Shaping a minibinder for formyl-CoA transferase

How does a small protein grip a surface where alanines and leucines lie among aspartates and arginines? Nonpolar side chains favor being covered, while charged ones give up their water reluctantly. That is the problem a site on formyl-CoA transferase from Mycobacteriales poses for a 71-residue minibinder. All structures and binding effects here are computed, not measured.

The target sequence: MTGISGAVAARAQQVADAFARMTGVAVDARVLLTGRAALLGMCPQGCISAGGATHLFPSRKGTWCALTLSRPDDVAAVPALVQADTVDADPWPVVETWAAATEAHAITERARLLGLPAAVLGETVPAAPRITRMWPRGTGRPLTGLLVADLSSMWAGPLCGQLLRQAGATVVKVESHARPDGTRNGPQVFFDWMNHGKLSYVADFGEPSALGALLDVADVVIESSRPTALVRRGLGPDVVASREGRVWVRITGHGTTGEHADWVAFGDDAAVSGGLVKNHHGTPSFAGDAIADPLTGLHAAHAVAESLTRGGGDLIEFAMSAVAATYADLATTGADIATVEPASAPAGPALGADNGAVTRLIAGSRPC

The starting binder: SDSENYKIIEKIFKEFKEKNKDLKKFTKEEIKKKKDEFIKDNPELKEIVKDGKFKKYFFWLFYAIERRVDD

Folding the sequences together gives this model.
């Protein structure tokens, strides 16, 4: 069972079709929404996410919350979260017992202080991405032959980059040895699906001149999450040299302003925050697998293509919880869609395999 | 009480974050130095963290900052 309603899939397909009209790339939204679950043999498990890392549970007065414990340090922080000396290897019974005695906003406030992804169900209002004119508009351009600097990791950003690659862009996946894309440590089939055909470039973010040179010539930049090594090194959109027609996409869990900018998020908890869950007689359950990620990646790719048709020059900021919120009213409309497995993908690039090629590409883009 | 002490720690930690909005510019070692200075300059916090459970809680809050400072 995918837990994805026909109405959610149909609305996502409308975005995919708009992308196809601009780029010529046919996109099956069902593949995007169900593909990871298909490749990994996963499904939503009621109040447990498809990947098992996010749980939904009630708080003291019955308001539902979610918590994601996806990283070893997240699990290790649980004694601090619940204010206990020790916690068993399985943290969830103690988390859920504590949550049942705790007010929902107190749960998420402490989780967020500890850097844990958390949500109160439905807390986020739907919103369109924020679009800011940062650079002069150029002429309208297709994606064919454009250079994309993909500084993102995980799913939403890499999916955006992969759709742009399919549309004919040269996509450079930027990582560091200290922080490679975490999906390299997961199932290879998912990394391959999201990243095959990209150029793998390892940058030393402590020596920002090389990364700065790439950003100077990139037509599109994709970044995700805050803080990023990019922001810490002063290479963000506010400080880079002006470039006519550049499009810059920033994907975060909860936006870039106020205290929400410090909140970490993954696709499952962001979906809960946006209210994009199934509801069965007052009991919420997960809709799909980290659904905010593929929805955001698709919307981001469409927004890039659309901006380029108008001459670019835009900074486009997505909050995954807000994207999920725009789908929340559709969550139970229509029969759930079937799983659709993605086509077999070639191997994605080994880390840093293309450093030489990228260096030559940057040098070839500057006057001699 | 324990509840009151946890609330005091959280309030002081929020004040630290507010006073150090540019923490993302610093290395993990520099963050640890700022943490030690902040404890030194806060007698109420210094007294509370003599108890090991509150010390552990306080250092977990700071660990959340440290793991966000990558490179």
């Amino acid at each position: 069972m995918t837990g994805i309603s026909g109405a959610v899939a149909a609305r996502a397909q409308q975005v995919a079709d708009a992308f196809a009209r601009m780029t010529g790339v046919a996109v099956d939204a069902r593949v995007l929404l169900t593909g990871r679950a298909a490749l990994l043999g996963m499904c939503p498990q009621g109040c447990i996410s498809a990947g098992g890392a996010t749980h939904l549970f009630p708080s003291r007065k019955g308001t539902w919350c979610a918590l994601t414990l996806s990283r070893p340090d997240d699990v290790a922080a649980v004694p601090a979260l619940v204010q206990a000396d020790t916690v068993d290897a399985d943290p969830w019974p103690v988390v859920e017992t504590w949550a049942a005695a705790t007010e929902a906003h107190a749960i998420t406030e402490r989780a967020r202080l500890l850097g844990l992804p958390a949500a109160v169900l439905g807390e986020t209002v739907p919103a369109a991405p924020r679009i800011t004119r940062m650079w002069p508009r150029g002429t309208g351009r297709p994606l064919t032959g454009l250079l994309v600097a993909d500084l993102s990791s995980m799913w939403a950003g890499p999916l955006c980059g992969q759709l742009l690659r399919q549309a004919g862009a040269t996509v450079v996946k930027v990582e560091s040895h200290a922080r490679p894309d975490g999906t390299r440590n997961g199932p290879q089939v998912f990394f391959d699906w999201m990243n095959h055909g990209k150029l793998s470039y390892v940058a030393d973010f402590g020596e920002p001149s090389a990364l700065g040179a790439l950003l100077d010539v990139a037509d599109v930049v994709i970044e995700s999450s805050r803080p990023t090594a990019l922001v810490r090194r002063g290479l963000g959109p506010d400080v880079v040299a002006s470039r006519e027609g550049r499009v810059w996409v920033r994907i975060t869990g909860h936006g870039t302003t106020g205290e929400h900018a410090d909140w970490v998020a993954f696709g499952d908890d962001a979906a809960v925050s946006g209210g994009l869950v199934k509801n069965h007689h007052g009991t919420p359950s997960f809709a799909g697998d980290a659904i905010a990620d593929p929805l955001t990646g698709l919307h981001a790719a469409h927004a890039v293509a659309e901006s380029l048709t108008r001459g670019g020059g835009d900074l486009i900021e997505f909050a995954m919880s807000a994207v999920a919120a725009t789908y929340a009213d559709l969550a139970t409309t229509g029969a759930d869609i079937a799983t659709v497995e993605p086509a077999s993908a070639p191997a994605g690039p080994a880390l840093g395999a293309d450093n030489g090629a990228v260096t030559r590409l940057i040098a070839g883009s500057r006057p001699c | 009480s324990d509840s009151e002490n946890y609330k005091i720690i959280e309030k002081i930690f929020k004040e630290f974050k507010e006073k150090n909005k540019d923490l993302k510019k610093f290395t993990k070692e520099e963050i640890k130095k700022k943490k030690d200075e902040f404890i030194k300059d806060n007698p109420e916090l210094k007294e509370i963290v003599k108890d090991g459970k509150f010390k552990k809680y306080f250092f977990w809050l700071f660990y959340a900052i440290e793991r966000r400072v990558d490179d």

Each round makes changes to the best binder so far, the incumbent, and is judged against it.

Would a variant with Y6D, L61K and D71N be preferred over the starting design? Binder Y6 rests on target Q83, L61 covers target L113 and L114, and D71 grazes target A229, R232 and R233. No, the start is predicted to bind far better. The variant cannot be placed reliably, so its contacts are unknown. A lysine facing two leucines is one plausible cause.

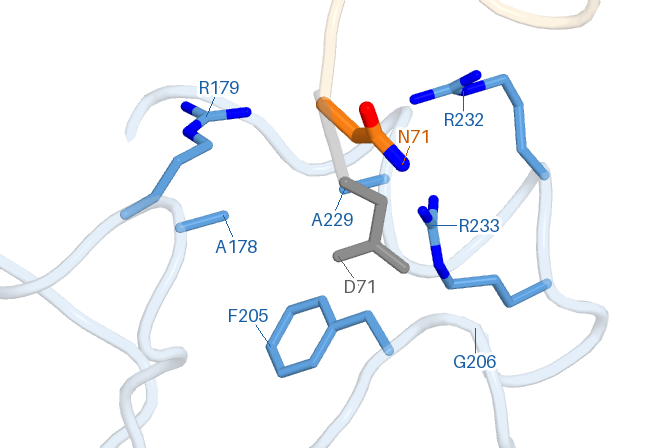
D71N near target A229, R232 and R233, with the old side chain gray, the new one orange and target residues blue. The close-ups each come from a single predicted structure, whose polar contacts are dashed; the text goes by what most predictions agree on, which may be fewer bonds.

Is K24Y likely to harm binding? K24, in a binder loop, leans on target V231. No, it is predicted to help, and it is carried forward. Y24 lies against target D262 and makes a backbone hydrogen bond to target R232. The ring may offer a broader, firmer packing surface than a flexible lysine.

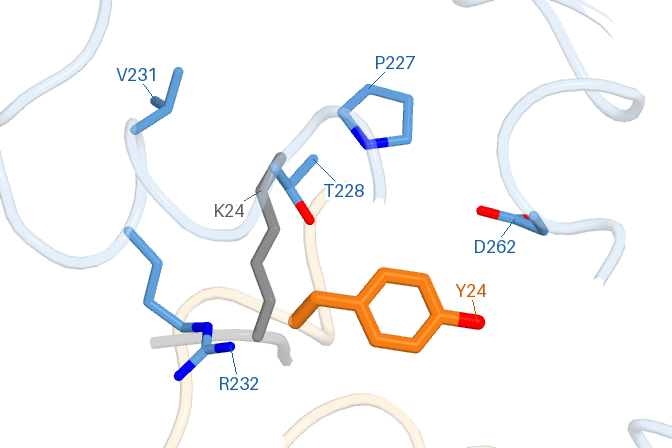
K24Y beside target V231, R232 and D262.

Do Y6T, K14R, W60F and R67Y hurt binding? In binder helix 1, Y6 meets target Q83 and K14 meets target E109 and L113. In helix 4, W60 covers target A76, A77 and A80, while R67 forms a salt bridge with target D74. Yes, predicted binding suffers badly. T6 hydrogen-bonds to Q83, R14 adds a bridge to target E259, and F60 still reaches the alanines, but Y67 loses the D74 bridge. That loss or the smaller ring at 60 may outweigh the gains.

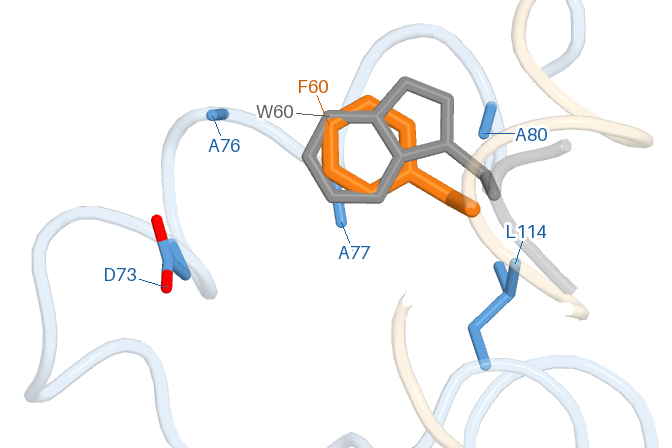
W60F with target A76, A77 and A80.

Would Y57F, A64I and V69L, all in helix 4, engage the target better? Y57 touches target A80 and R110, A64 sits against target L114, and V69 has a backbone hydrogen bond to target R232. No, the incumbent is expected to bind much better. F57 trades R110 for L114, I64 and L69 keep their partners, and binder R67 switches from target D74 to D73. Extra bulk at 64 could nudge the helix, though the missing tyrosine hydroxyl may also matter.

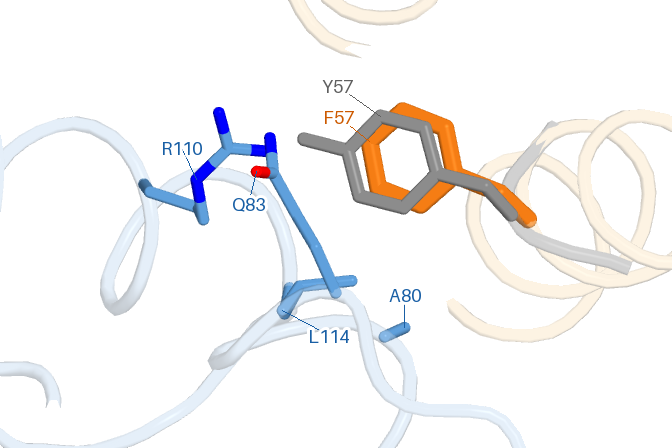
Y57F among target A80, R110 and L114.

Are K25N, D51E, K56N and D70E likely to be harmful? Loop residue K25 skims target V231 and R232, D51 and K56 have no lasting partners, and D70, at the end of helix 4, makes a backbone hydrogen bond to target R179. No, the set is predicted to be beneficial, and it becomes the incumbent. E70 keeps that bond, the asparagines make only glancing contacts, E51 stays clear, and binder W60 now reaches target D73. These small shifts do not clearly explain the gain.

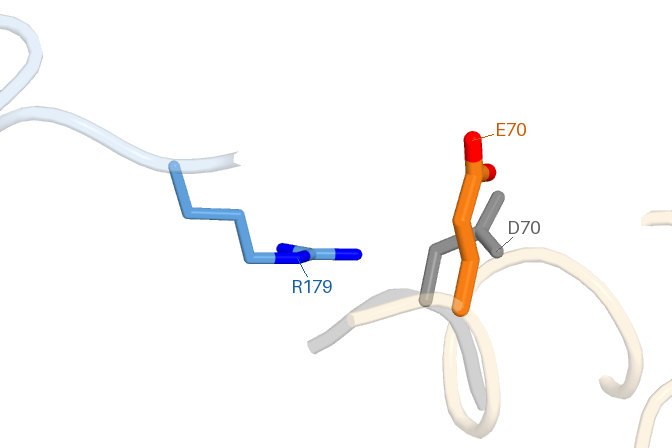
D70E next to target R179.

Does binding suffer with Y24K, K53R, Y57D and R68A? Y24 contacts target D262. Along helix 4, K53 touches target D85, Y57 spans target A80, R110 and L114, and R68 lies against target R226, D262 and V264. Yes, modelled binding weakens. R53 and D57 form salt bridges with D85 and R110 respectively, but the packing by Y57 and R68 disappears, and K24 moves to target T228. The new charge pairs seem not to repay the lost surface contact.

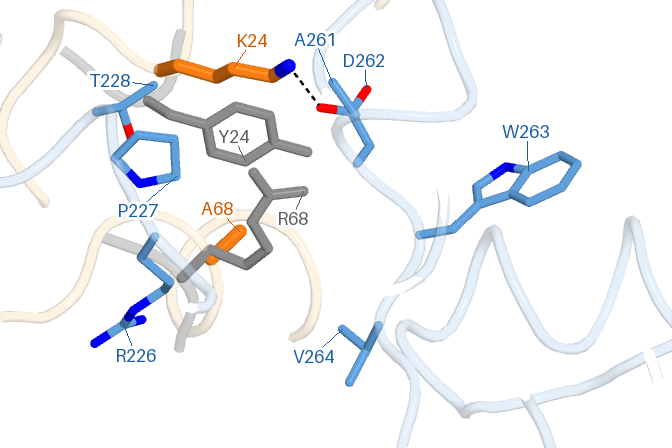
R68A and Y24K with target R226, T228, D262 and V264.

Would Y6F, L23I and Y63K be preferred over the incumbent? Y6 rests on target Q83, loop residue L23 has no regular partner, and Y63 in helix 4 hydrogen-bonds to target D73. Yes, this variant is predicted to bind better, and it takes over. F6 stays on Q83, I23 remains out of contact, and K63 only brushes D73. Binder R67 now bridges to D73 as well as target D74, and binder K53 reaches target A84. Removing Y63 may free D73 for the arginine, but no change is tested alone.

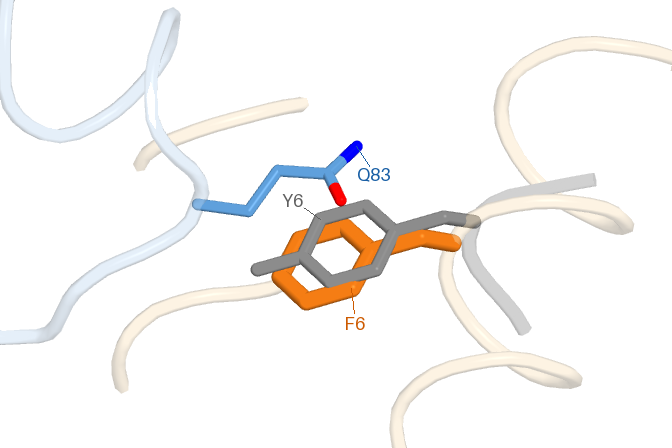
Y6F beside target Q83.

Are E10N, K14D and Y24Q likely to damage binding? From helix 1, E10 and K14 form salt bridges with target R110 and E109 respectively, while Y24 lies on target D262. Yes, they are predicted to be harmful. Both bridges vanish, and Q24 keeps the backbone bond to target R232 but leaves D262. Lost charge pairing, lost ring packing or both could be responsible.

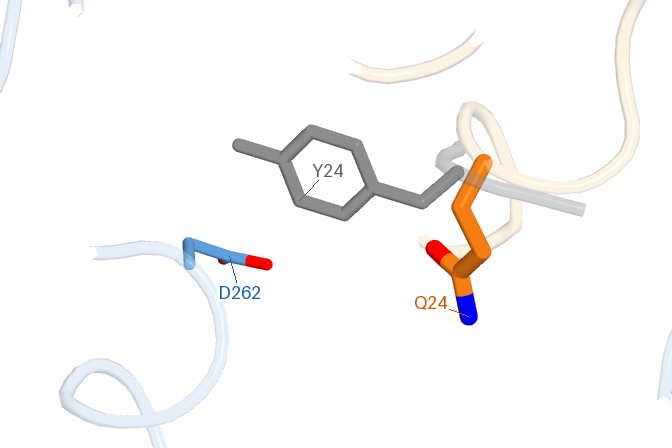
Y24Q near target D262.

Does L61S hurt binding? L61 sits midway along helix 4, against target L113 and L114. Yes, computed binding falls sharply. Serine hardly reaches either leucine, and binder K53 and V69 lose contacts further along the helix. Because this change comes alone, it is the clearest evidence that position 61 matters, probably because leucine shields a nonpolar patch that a small polar residue cannot cover.

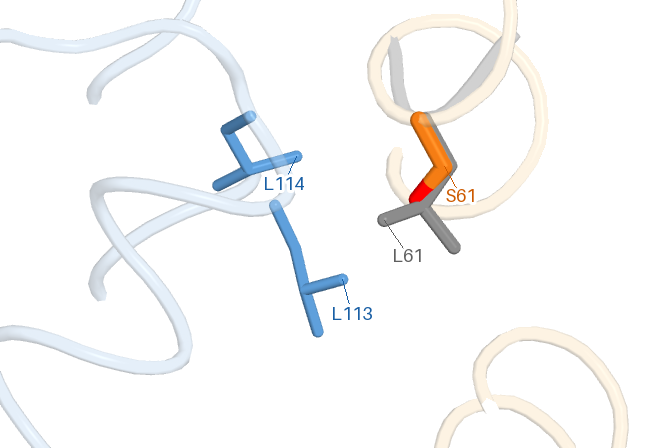
L61S opposite target L113 and L114.

Would K53Y, A64S and V69Q beat the incumbent? K53 lies along target A84 and D85, A64 meets target L114, and V69 now makes its backbone hydrogen bond to target R226. No, the predictions strongly favor the incumbent. Y53 shifts to target Q83, S64 adds a hydrogen bond to the backbone of target L113, and Q69 loses the R226 bond. Binder R67 also loses its bridge to target D73, so the helix may be less well seated at both ends.

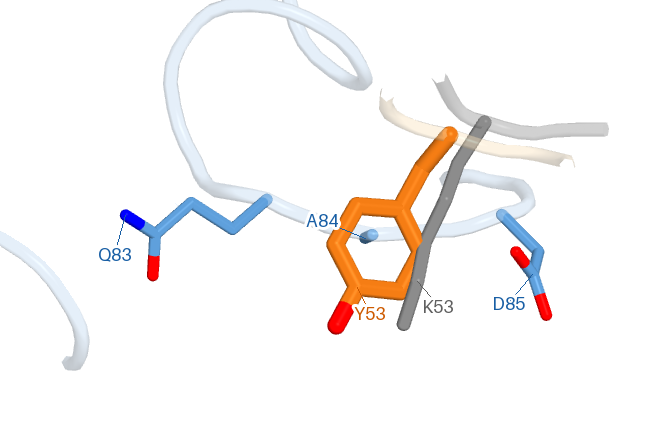
K53Y with target Q83, A84 and D85.

Is harm likely from E10R, L61R and E70K? E10 pairs with target R110, L61 covers target L113 and L114, and E70 has a backbone bond to target R179. Yes, the predicted harm is large. R10 loses its bridge, and K70 puts positive charge beside R179. R61 still touches both leucines, but presumably pays for bringing a charge onto a greasy surface. Any of the three could contribute.

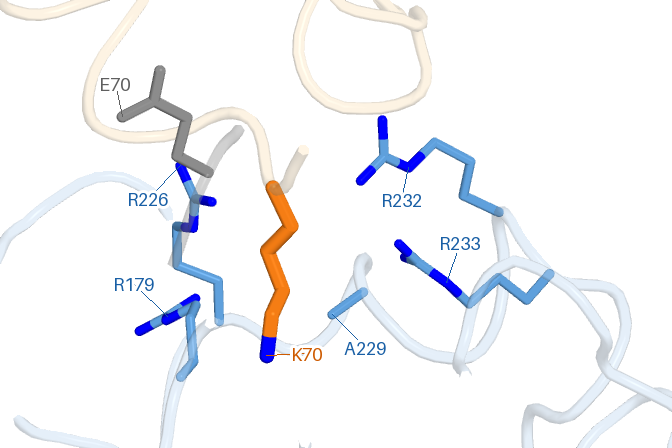
E70K near target R179, R226 and R232.

Would making F6K, K17E and R67P cost any binding? In helix 1, F6 touches target Q83 and K17 grazes target L113, while R67 in helix 4 bridges target D73 and D74. Yes, binding is expected to suffer greatly. No dependable bound arrangement emerges, leaving no contacts to inspect. Proline cannot pair with the aspartates and tends to disrupt helices, which makes it a reasonable suspect.

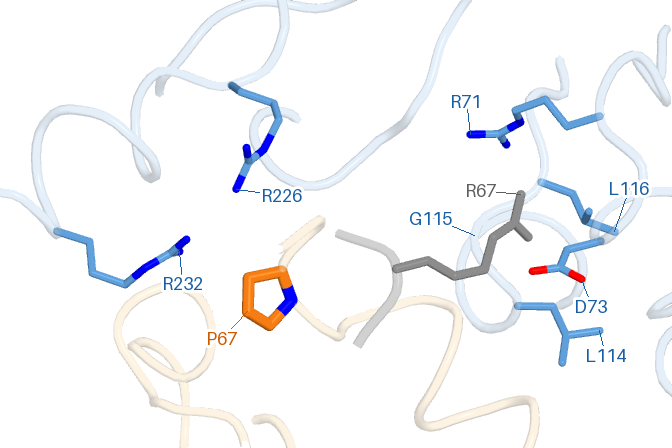
R67P laid onto the incumbent's pose, with target R71, D73 and L114.

Would the Y57L, W60V and R67W variant be the better partner? Y57 spans target A80, R110 and L114, W60 covers target D73, A76, A77 and A80, and R67 pairs with target D73 and D74. No, the incumbent is modelled as binding far better. L57 retains only A80, V60 gains L114 but gives up D73 and A76, and W67 lies against target R71 and R179 with no salt bridges. Reduced coverage and lost charge pairing probably combine.

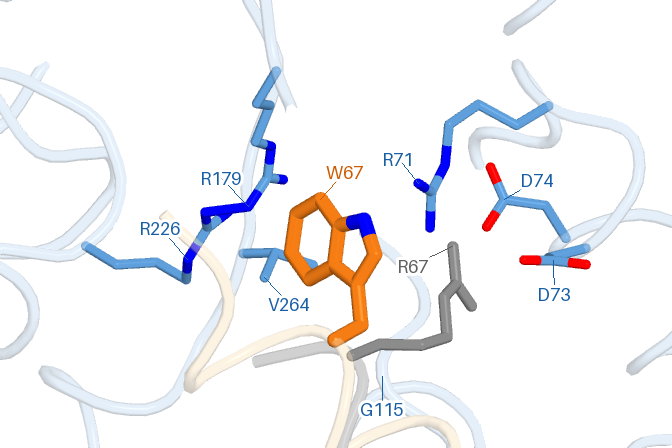
R67W among target R71, D73, D74 and R179.

Are W60L, K63R, R68N and V69H likely to weaken binding? W60 covers target D73 and the nearby alanines, and K63 brushes D73. R68 touches target V264 and hydrogen-bonds to the backbone of target A261 and D262, while V69 has its backbone bond to target R226. Yes, predicted binding is much weaker. R63 gains a bridge to D73 as binder R67 loses its own, L60 holds only target A80, N68 turns to R226, and H69 moves to target R232. The smaller side chain at 60 and the lost bonds at 68 and 69 are plausible causes.

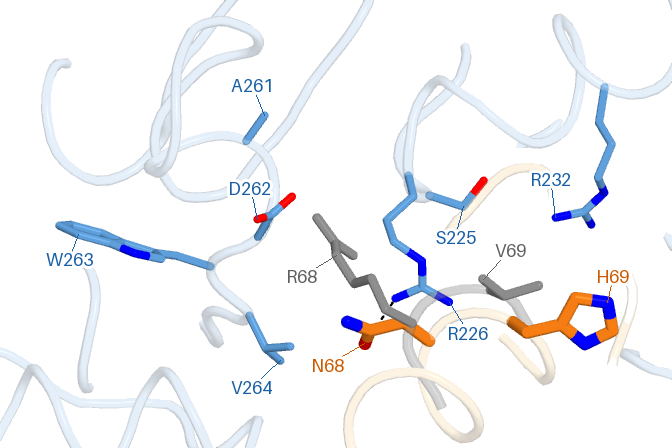
R68N and V69H with target R226, R232, A261 and D262.

The best design overall carries Y6F, L23I, K24Y, K25N, D51E, K56N, Y63K and D70E. It has a confidently modelled interface and is predicted to bind far better than the start.

Its sequence: SDSENFKIIEKIFKEFKEKNKDIYNFTKEEIKKKKDEFIKDNPELKEIVKEGKFKNYFFWLFKAIERRVED

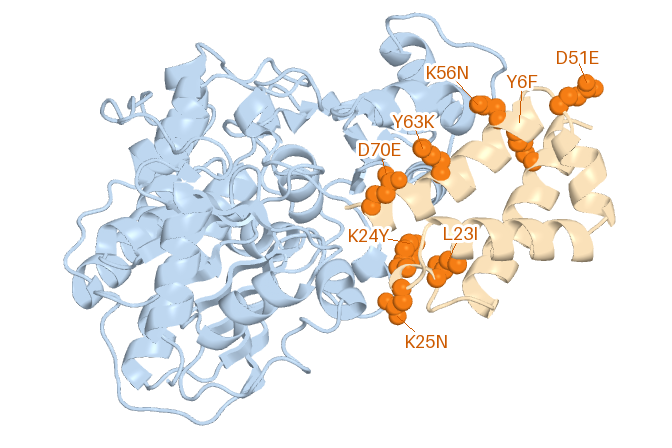
The whole final complex, with the target pale blue, the binder pale orange and side chains that differ from the start as orange spheres.

What does this target want from a binder? The predictions favor a nonpolar face on helix 4, with leucine at 61 over target L113 and L114, tryptophan at 60 across the target's alanines, tyrosine at 57 and a small alanine at 64. Phenylalanines at 6 and 13 extend the packing from helix 1, and tyrosine at loop position 24 adds a foothold on target D262.

Around that core, they favor matched polar partners: binder E10 with target R110, K14 with target E109, R67 with target D73 and D74, D71 with target R179, and R68 with the target backbone at A261 and D262. Only positions 24 and 61 are tested alone, so the other preferences are less certain. On that evidence, avoid polar or charged residues at 61, smaller side chains at 57 and 60, uncharged replacements for R67, and new salt bridges bought at the expense of packing.